# Reading the interface between a minibinder and ribosome-binding factor A

The target is ribosome-binding factor A from Candidatus Hakubella thermalkaliphila, a member of a bacterial family that helps the small ribosomal subunit mature. The site spans an early helix, neighboring strands and loops, and the C-terminal helix. The binder is a helical protein of 87 residues.

Target sequence: MVRVKSIRVQRLEETIKEELSQLLHQKIKDPRIGFVTITDVELSPDLRRAVIFITIMGDDEEKEKTMAGLKSALGFLRGELDQRLKLKCSPALEFNLDRSIDKGLRIASLLKEIDRE

Starting binder sequence: SDEEVEEVIKEARKVLRKLKDKAEKDEELGKKYVRLLLHLRNFLKNARQDKEVIKEAYKKFVKRLKDIDDSDVKEILRLLKKLVEIV

Folding the sequences together gives this model.
């Protein structure tokens, strides 16, 4: 197994990040889901699972409601992603809070992403 | 109008870059601002011109930003308020 992530996997992770970001802002109607930003997407080596790392604007209660809403929306989001990516089998999605920002990690790389269109 | 909205978004993105540049030069500001900058960039990039979506986003940003003594942050708030008014 090659330790370095392939260009194709990196491109798919970026595409998933972009498409889910649009879906979360434009298509989600669940009032429990607050303001969410995706910070990273990690595909499993077999491309069957994607962990979506997020940060949520708000207090602990808003974060809890948002996580519950995202969990209930997984099927909808996967279906929408299938259509946008034209995949026969898109990865199963899982949302995790991004703890790296709380620990002061990855700050420079995250700031660098702000310039990306 | 769509043109007015786009011009305000362009102006907001310029101020966002100014704040990002400050955050890159100062580790303490970077830690303080990175979440705000990520949320603002995401909003400006992906938000539709839905008045209610923009109004709710503005409320959340004001709540987080109103007490920050930084002229670029104050300018972002002014521009977001302008977006709410013209959509």
């Amino acid at each position: 197994m090659v330790r370095v992530k392939s260009i194709r996997v990196q491109r798919l992770e970026e595409t998933i990040k972009e498409e889910l970001s649009q879906l979360l802002h434009q298509k989600i109607k669940d009032p429990r889901i607050g303001f969410v930003t995706i910070t990273d997407v990690e595909l499993s080596p077999d491309l069957r699972r994607a962990v979506i790392f997020i940060t949520i604007m708000g207090d602990d209660e808003e974060k809890e409601k948002t996580m519950a809403g995202l969990k209930s929306a997984l099927g909808f989001l996967r279906g929408e992603l299938d259509q946008r990516l034209k995949l026969k089998c898109s990865p199963a999605l899982e949302f995790n809070l991004d703890r790296s920002i709380d620990k002061g990690l990855r700050i420079a790389s995250l700031l660098k992403e702000i310039d990306r269109e | 109008s769509d043109e007015e909205v786009e011009e305000v978004i362009k102006e907001a993105r310029k101020v966002l870059r100014k704040l990002k540049d400050k955050a890159e030069k100062d580790e303490e500001l970077g830690k303080k601002y990175v979440r705000l900058l990520l949320h603002l960039r995401n909003f400006l990039k992906n938000a539709r011109q839905d008045k209610e979506v923009i109004k709710e986003a503005y409320k959340k940003f004001v709540k987080r930003l109103k007490d920050i003594d930084d002229s670029d942050v104050k300018e972002i708030l002014r521009l977001l308020k302008k977006l709410v008014e013209i959509v």

Nothing here was measured; all structures and outcomes are computed predictions. Each mutant is built on the current lead, initially the starting design, and compared with it.

## 1. L16K/H39Y/K60M

Binder Leu16 rests on target Ile114, His39 nestles among target Phe35, Thr37 and Met57, and Lys60 pairs with target Glu62. The predicted outcome for target engagement is essentially no change, so the current lead stays. Lys16 still reaches target Ile114, Tyr39 shifts to target His25 and Phe35, and Met60 meets target Gly34 and Phe35. New packing may offset the lost salt bridge.

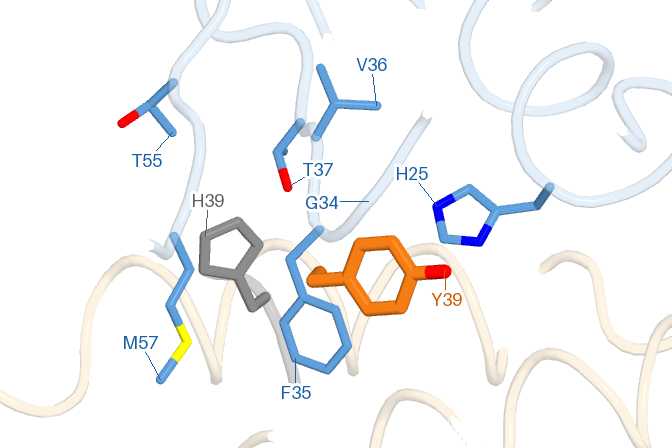
H39Y, with the old side chain gray, the new one orange, and target residues including His25, Phe35 and Thr37 blue. Each close-up shows one of several predicted models, with close polar atoms joined by dashes; the discussion ignores those that don't recur across predictions.

## 2. R13W/R35N

Binder Arg13 grazes target Glu117, while Arg35 lies against target Ile101 and forms a salt bridge with Asp102. This mutant's predicted binding underperforms the current lead. Trp13 finds no steady partner, and Asn35 hydrogen-bonds to target Thr55, probably a poor exchange for the arginine's contacts.

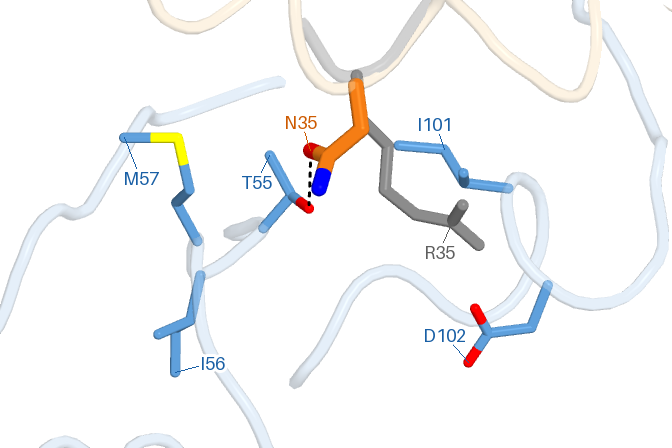
R35N near target Thr55, Ile101 and Asp102.

## 3. G30T/L38I/R48K

Binder Leu38 sits on target Leu110; Gly30 only brushes the target's C-terminal helix, and loop residue Arg48 its Gln26. Here's the takeaway: modelled binding deteriorates. Ile38 adds target Thr37 and Lys48 settles against Gln26, but binder Ala23 and Val34 lose contact with target Leu111 and Leu110, respectively. Two new beta-branched residues may disturb how helix 2 sits.

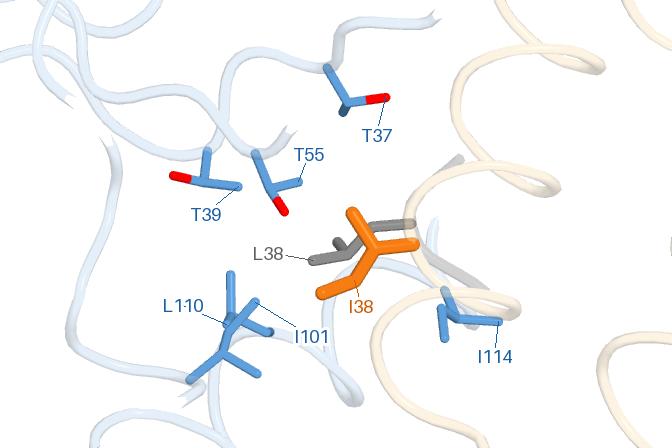
L38I near target Thr37, Leu110 and Ile114.

## 4. K20E/A23G/N42A

In helix 1, Lys20 pairs with target Asp115 and Ala23 touches target Leu111. In helix 2, Asn42 hydrogen-bonds to target His25, Thr37 and the Val36 backbone. The computed outcome for engagement is a loss. Glu20 and Gly23 hardly reach the target, and Ala42 keeps only packing against Thr37. Lost polar bonds and a helix loosened by glycine could both contribute.

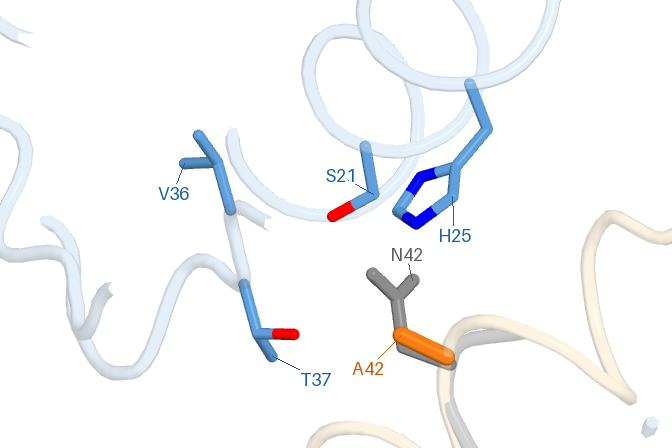
N42A near target His25, Val36 and Thr37.

## 5. R35I/K60W

Binder Arg35 and Lys60 form salt bridges with target Asp102 and Glu62, respectively. Predicted binding falls short of the current lead. Ile35 stays on target Ile101 and Trp60 spreads over target Gly34, Phe35 and Glu62, but neither carries a charge. Hydrophobic contact apparently fails to replace both ion pairs.

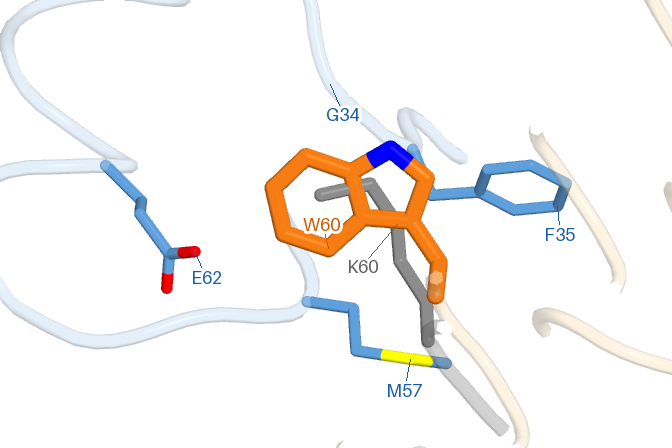
K60W near target Phe35, Met57 and Glu62.

## 6. V34A/R48K

Binder Val34 fits among target Ile107, Leu110 and Leu111, while Arg48 skims target Gln26. The takeaway is that binding is expected to weaken. Lys48 again lies against Gln26, and Ala34 keeps the valine's neighbors. The contacts don't clearly explain the loss, though alanine may fill this hydrophobic patch less completely.

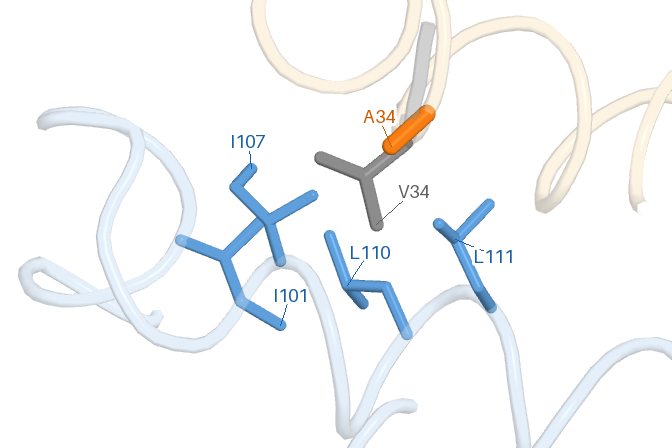
V34A near target Ile107, Leu110 and Leu111.

## 7. L37Y/L38F/R64L

Binder Leu37 and Leu38 contact target Ile114 and Leu110. In helix 3, Arg64 touches target Met57 and bonds to the Gly58 backbone. The predicted outcome for engagement is a large loss. The binder cannot be placed reliably, so new contacts can't be read. Two aromatic rings may be too bulky here, although the change at 64 could share the blame.

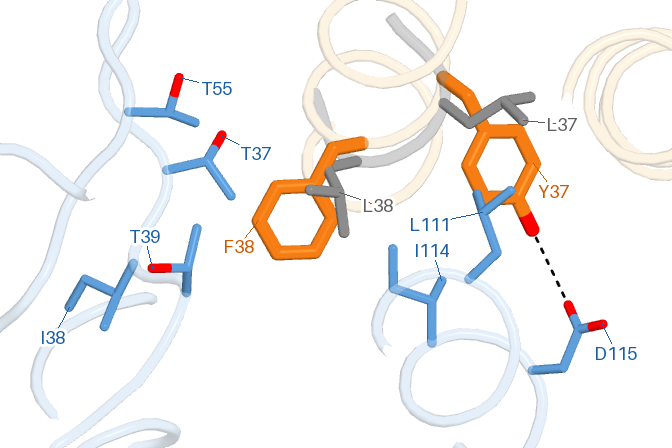
L38F and L37Y with target Thr37, Leu111 and Ile114.

## 8. R35V/H39T/K60Y

Binder Arg35 and Lys60 hold their salt bridges, and His39 lies across the target's strands, hydrogen-bonded to Thr37. In modelled binding, this mutant trails the current lead. Val35 and Tyr60 both contact target Met57, but the ion pairs are gone and Thr39 scarcely reaches the surface. Threonine may be too short for a space that accommodates histidine or tyrosine.

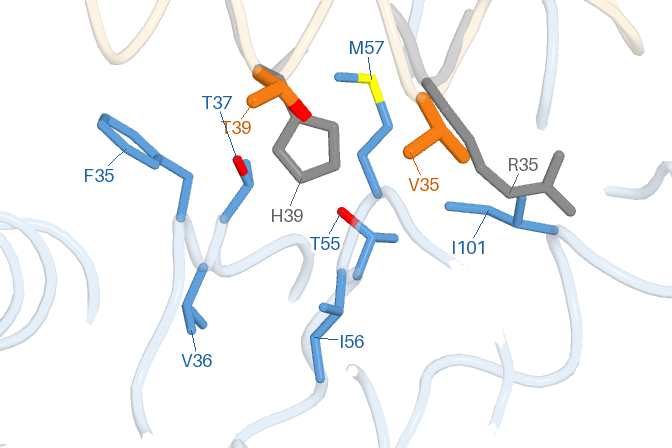
H39T and R35V near target Phe35, Thr37, Met57 and Ile101.

## 9. E24R/K31G

Binder Glu24 leans on target Leu111, and Lys31 lightly touches target Ile107. The upshot is weaker predicted binding. Arg24 and Gly31 make much the same contacts, so the interface offers no clear explanation. Glycine may destabilize helix 2.

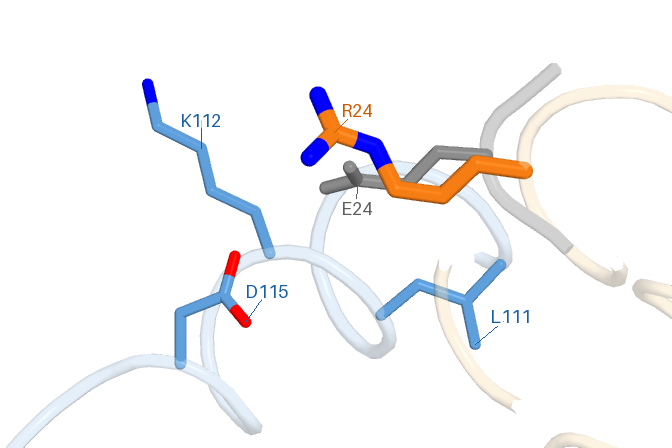
E24R near target Leu111, Lys112 and Asp115.

## 10. N42L/K60Y

Binder Asn42 bonds to target His25, Val36 and Thr37, and Lys60 contacts target Met57 and Glu62. For engagement, the computed result is a loss. Tyr60 bonds to the Met57 backbone, but Leu42 makes only glancing contact, and binder Phe43 and Phe61 leave target Phe35. Leucine probably fits this partly polar niche poorly.

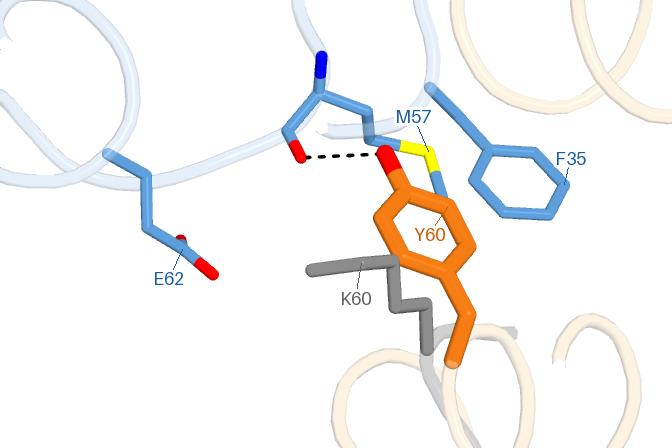
K60Y near target Phe35, Met57 and Glu62.

## 11. N46Y/D50N

Binder Asn46, late in helix 2, touches target Gln22 and His25; Asp50, in the following loop, has no steady partner. This mutant's predicted binding outperforms the current lead, and both changes are carried forward. Tyr46 extends the packing to target Ser21, and Asn50 hydrogen-bonds to the His25 backbone. Binder Gln49 also gains a bond to target Gln26, and Arg13 one to the target's Arg116 backbone. A broad ring and an amide that can donate a hydrogen bond plausibly suit this helix, though their contributions can't be separated.

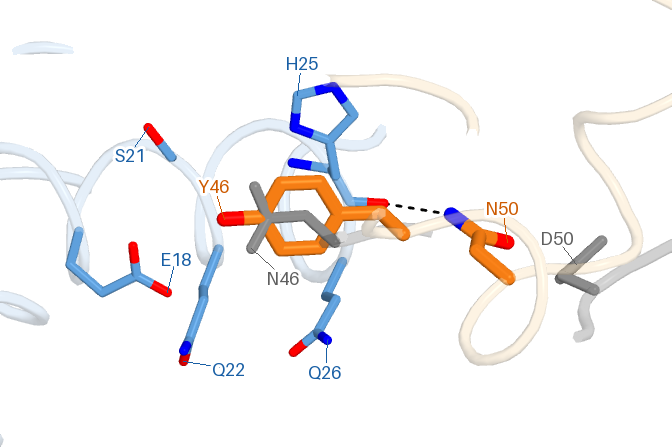
N46Y and D50N near target Ser21, Gln22, His25 and Gln26.

## 12. R41K/Q49Y/K60Y

Binder Arg41 hydrogen-bonds to the backbone of target Glu113 and Arg116, Gln49 bonds to target Gln26, and Lys60 pairs with target Glu62. Here's the takeaway: computed binding declines. Lys41 keeps the Glu113 bond but misses Arg116, Tyr49 has no stable contact, and Tyr60 trades the salt bridge for a bond to target Met57. Lysine probably can't span the backbone as arginine's forked guanidinium does.

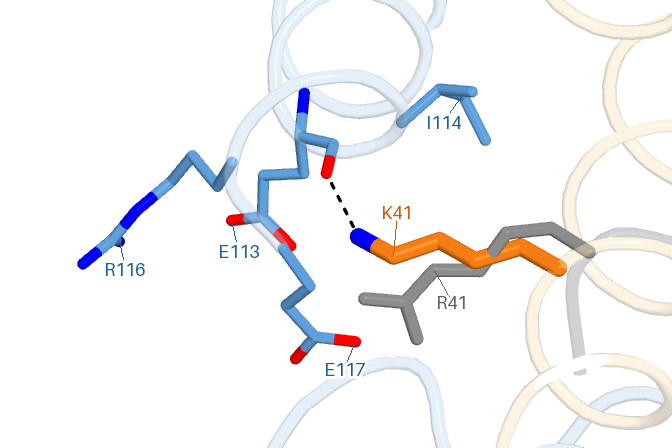
R41K near target Glu113, Ile114 and Arg116.

## 13. E24Q/L37A/F43Y

Binder Glu24, Leu37 and Phe43 lie against target Leu111, Ile114 and Phe35, respectively. The modelled outcome is a loss of engagement. Gln24 keeps its contact, but Ala37 nearly loses Ile114, and Tyr43 leaves Phe35 and only grazes target His25. Thinner packing on two hydrophobic patches is the likely cost.

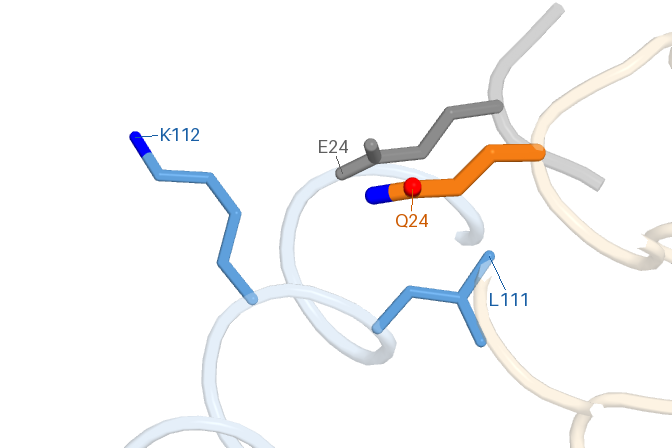
E24Q near target Leu111 and Lys112.

## 14. R35E/R64V

Binder Arg35 contacts target Ile101 and Asp102, and Arg64 rests on target Met57. The mutant is predicted to bind less well than the current lead. Val64 retains Met57, while Glu35 switches to target Thr55 and Lys103. Binder Ala23 and Glu24 come off target Leu111, suggesting that the new salt bridge accompanies a poorer fit of helix 1.

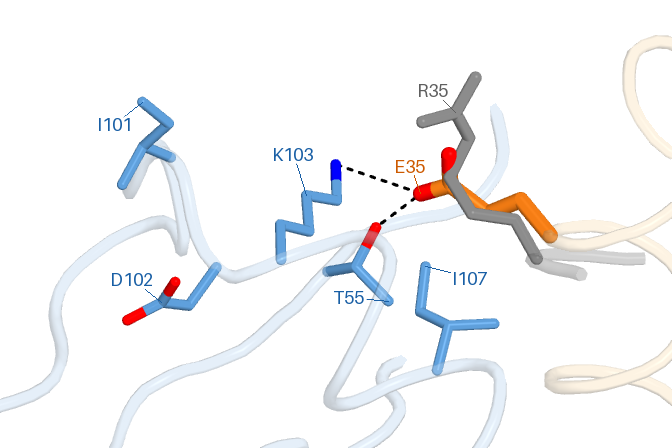
R35E near target Thr55, Asp102 and Lys103.

## 15. V34A/Y46N/R64K

Binder Val34 sits among target Ile101, Ile107, Leu110 and Leu111. Tyr46 covers target Ser21, Gln22 and His25, and Arg64 touches target Met57. In short, predicted binding deteriorates sharply. Lys64 keeps its contact, but Ala34 loses Ile101 and Leu110, and Asn46 retains only His25. Shrinking two separate anchors probably compounds the damage, consistent with mutants 6 and 11.

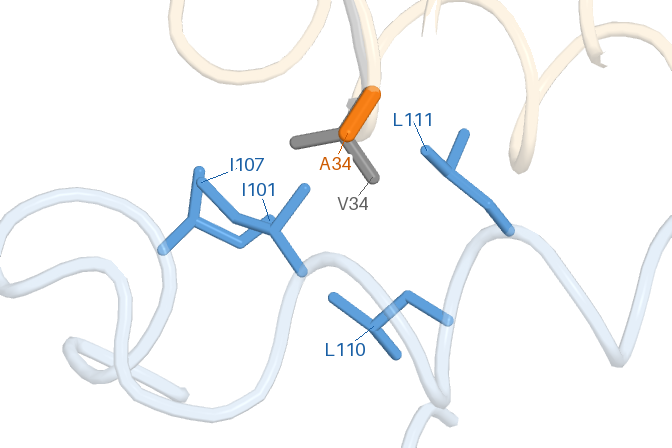
V34A near target Ile101, Ile107, Leu110 and Leu111.

## 16. L16E/L38I/R41K

Binder Leu16 and Leu38 touch target Ile114 and Leu110, while Arg41 holds the target's C-terminal backbone. The computed outcome for engagement is a large loss. Glu16 all but leaves Ile114, Ile38 adds target Thr37, and Lys41 again misses target Arg116. A carboxylate may suit Ile114 less than leucine or lysine's long aliphatic stem, and both other changes have already appeared in losing mutants.

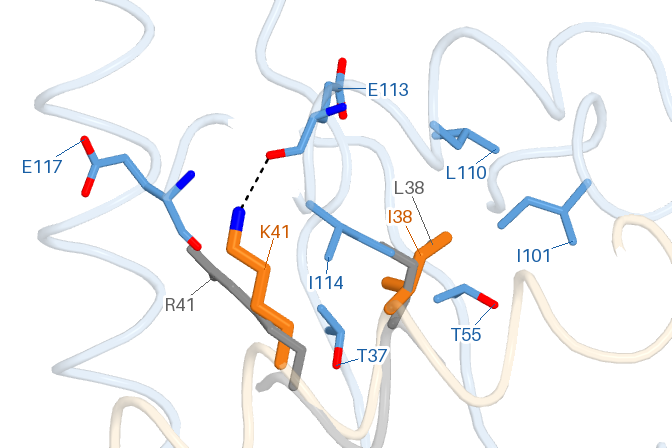
R41K and L38I near target Thr37, Leu110, Glu113 and Ile114.

## 17. R35K/L38K/R41E

Along helix 2, Arg35 pairs with target Asp102, Leu38 covers target Leu110, and Arg41 bonds to target Glu113 and Arg116. Predicted binding falls far below the current lead. Lys35 keeps its salt bridge and Lys38 gains one with Glu113, but they approach target Lys63 and Lys17, respectively. Glu41 cannot donate the backbone hydrogen bonds. Repulsion, lost bonds and lost hydrophobic packing probably add up.

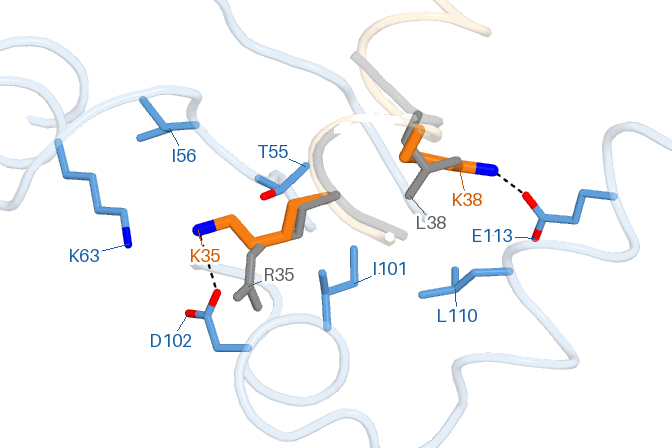
L38K and R35K near target Lys63, Asp102, Leu110 and Glu113.

## 18. R41M/R64V

Binder Arg41 combines its backbone bonds with packing against target Ile114, and Arg64 touches target Met57. The takeaway is a drop in modelled binding. Val64 keeps its contact, while Met41 lies on target Ile114 and Asp115 without hydrogen bonding. This suggests that packing alone is insufficient at 41, though the change isn't tested by itself.

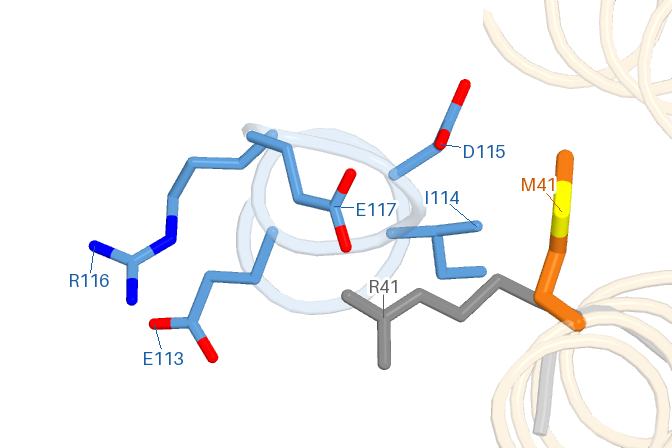
R41M near target Glu113, Ile114, Asp115 and Arg116.

## 19. N42T/F43M/Q49G

Binder Asn42 bonds to target His25, Val36 and Thr37, Phe43 touches target Phe35, and Gln49 bonds to target Gln26. The predicted outcome for engagement is an improvement, and all three changes are kept. Thr42 preserves the Thr37 bond while packing against His25 and Phe35, and Met43 stays on Phe35. Gly49 gives up its bond, but the backbone of binder Tyr46 now bonds to Gln26. Threonine may offer a compact, polar fit that alanine and leucine lack, though no single change can take the credit.

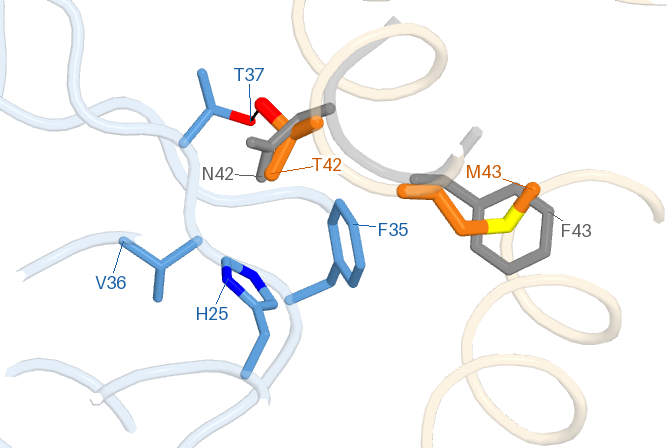
N42T and F43M near target His25, Phe35 and Thr37.

## The resulting design and what the target wants

Mutant 19 is the best design overall, carrying N42T/F43M/N46Y/Q49G/D50N. Its predicted binding is far better than that of the starting design, and its interface is modelled with confidence.

Final binder sequence: SDEEVEEVIKEARKVLRKLKDKAEKDEELGKKYVRLLLHLRTMLKYARGNKEVIKEAYKKFVKRLKDIDDSDVKEILRLLKKLVEIV

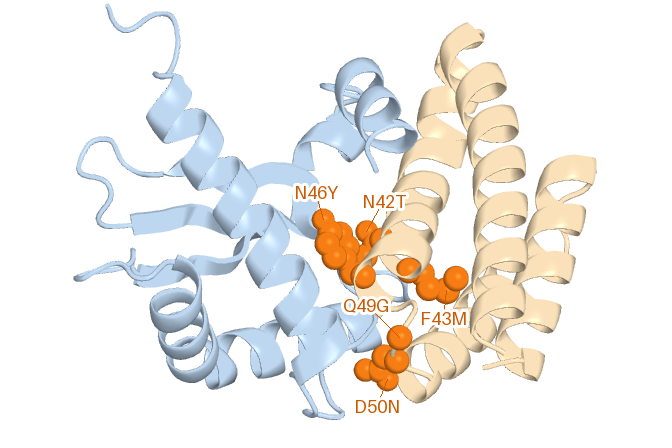
The final complex, with the target pale blue, the binder pale orange and side chains that differ from the start as orange spheres.

Every mutant combines changes, so preferences at single positions remain inferences. The predictions favor a binder whose helix 2 carries the interface, flanked by helices 1 and 3. Against the target's C-terminal helix, from Ile107 to Ile114, they favor medium-sized aliphatic side chains: binder Leu16, Val34, Leu37 and Leu38. Arginine is preferred at binder position 41, where it can bond to the backbone at the end of that helix.

Around target His25, Phe35 and Thr37, the predictions favor a ring at binder position 39, a small hydrogen-bonding residue at 42 and a hydrophobic one at 43. Tyr46 and Asn50 together extend the binder's reach along the target's early helix. At the rim, binder Lys20, Arg35, Lys45 and Lys60 complement target Asp115, Asp102, Glu18 and Glu62, although the last pair appears replaceable in mutant 1.

The predictions disfavor alanine at binder positions 34 and 37, paired aromatics at 37 and 38, isoleucine or lysine at 38, acidic residues at 16, 20, 35 and 41, and new glycines within the helices. An added contact seldom seems to pay when it costs the existing hydrophobic fit or the backbone bonds of Arg41.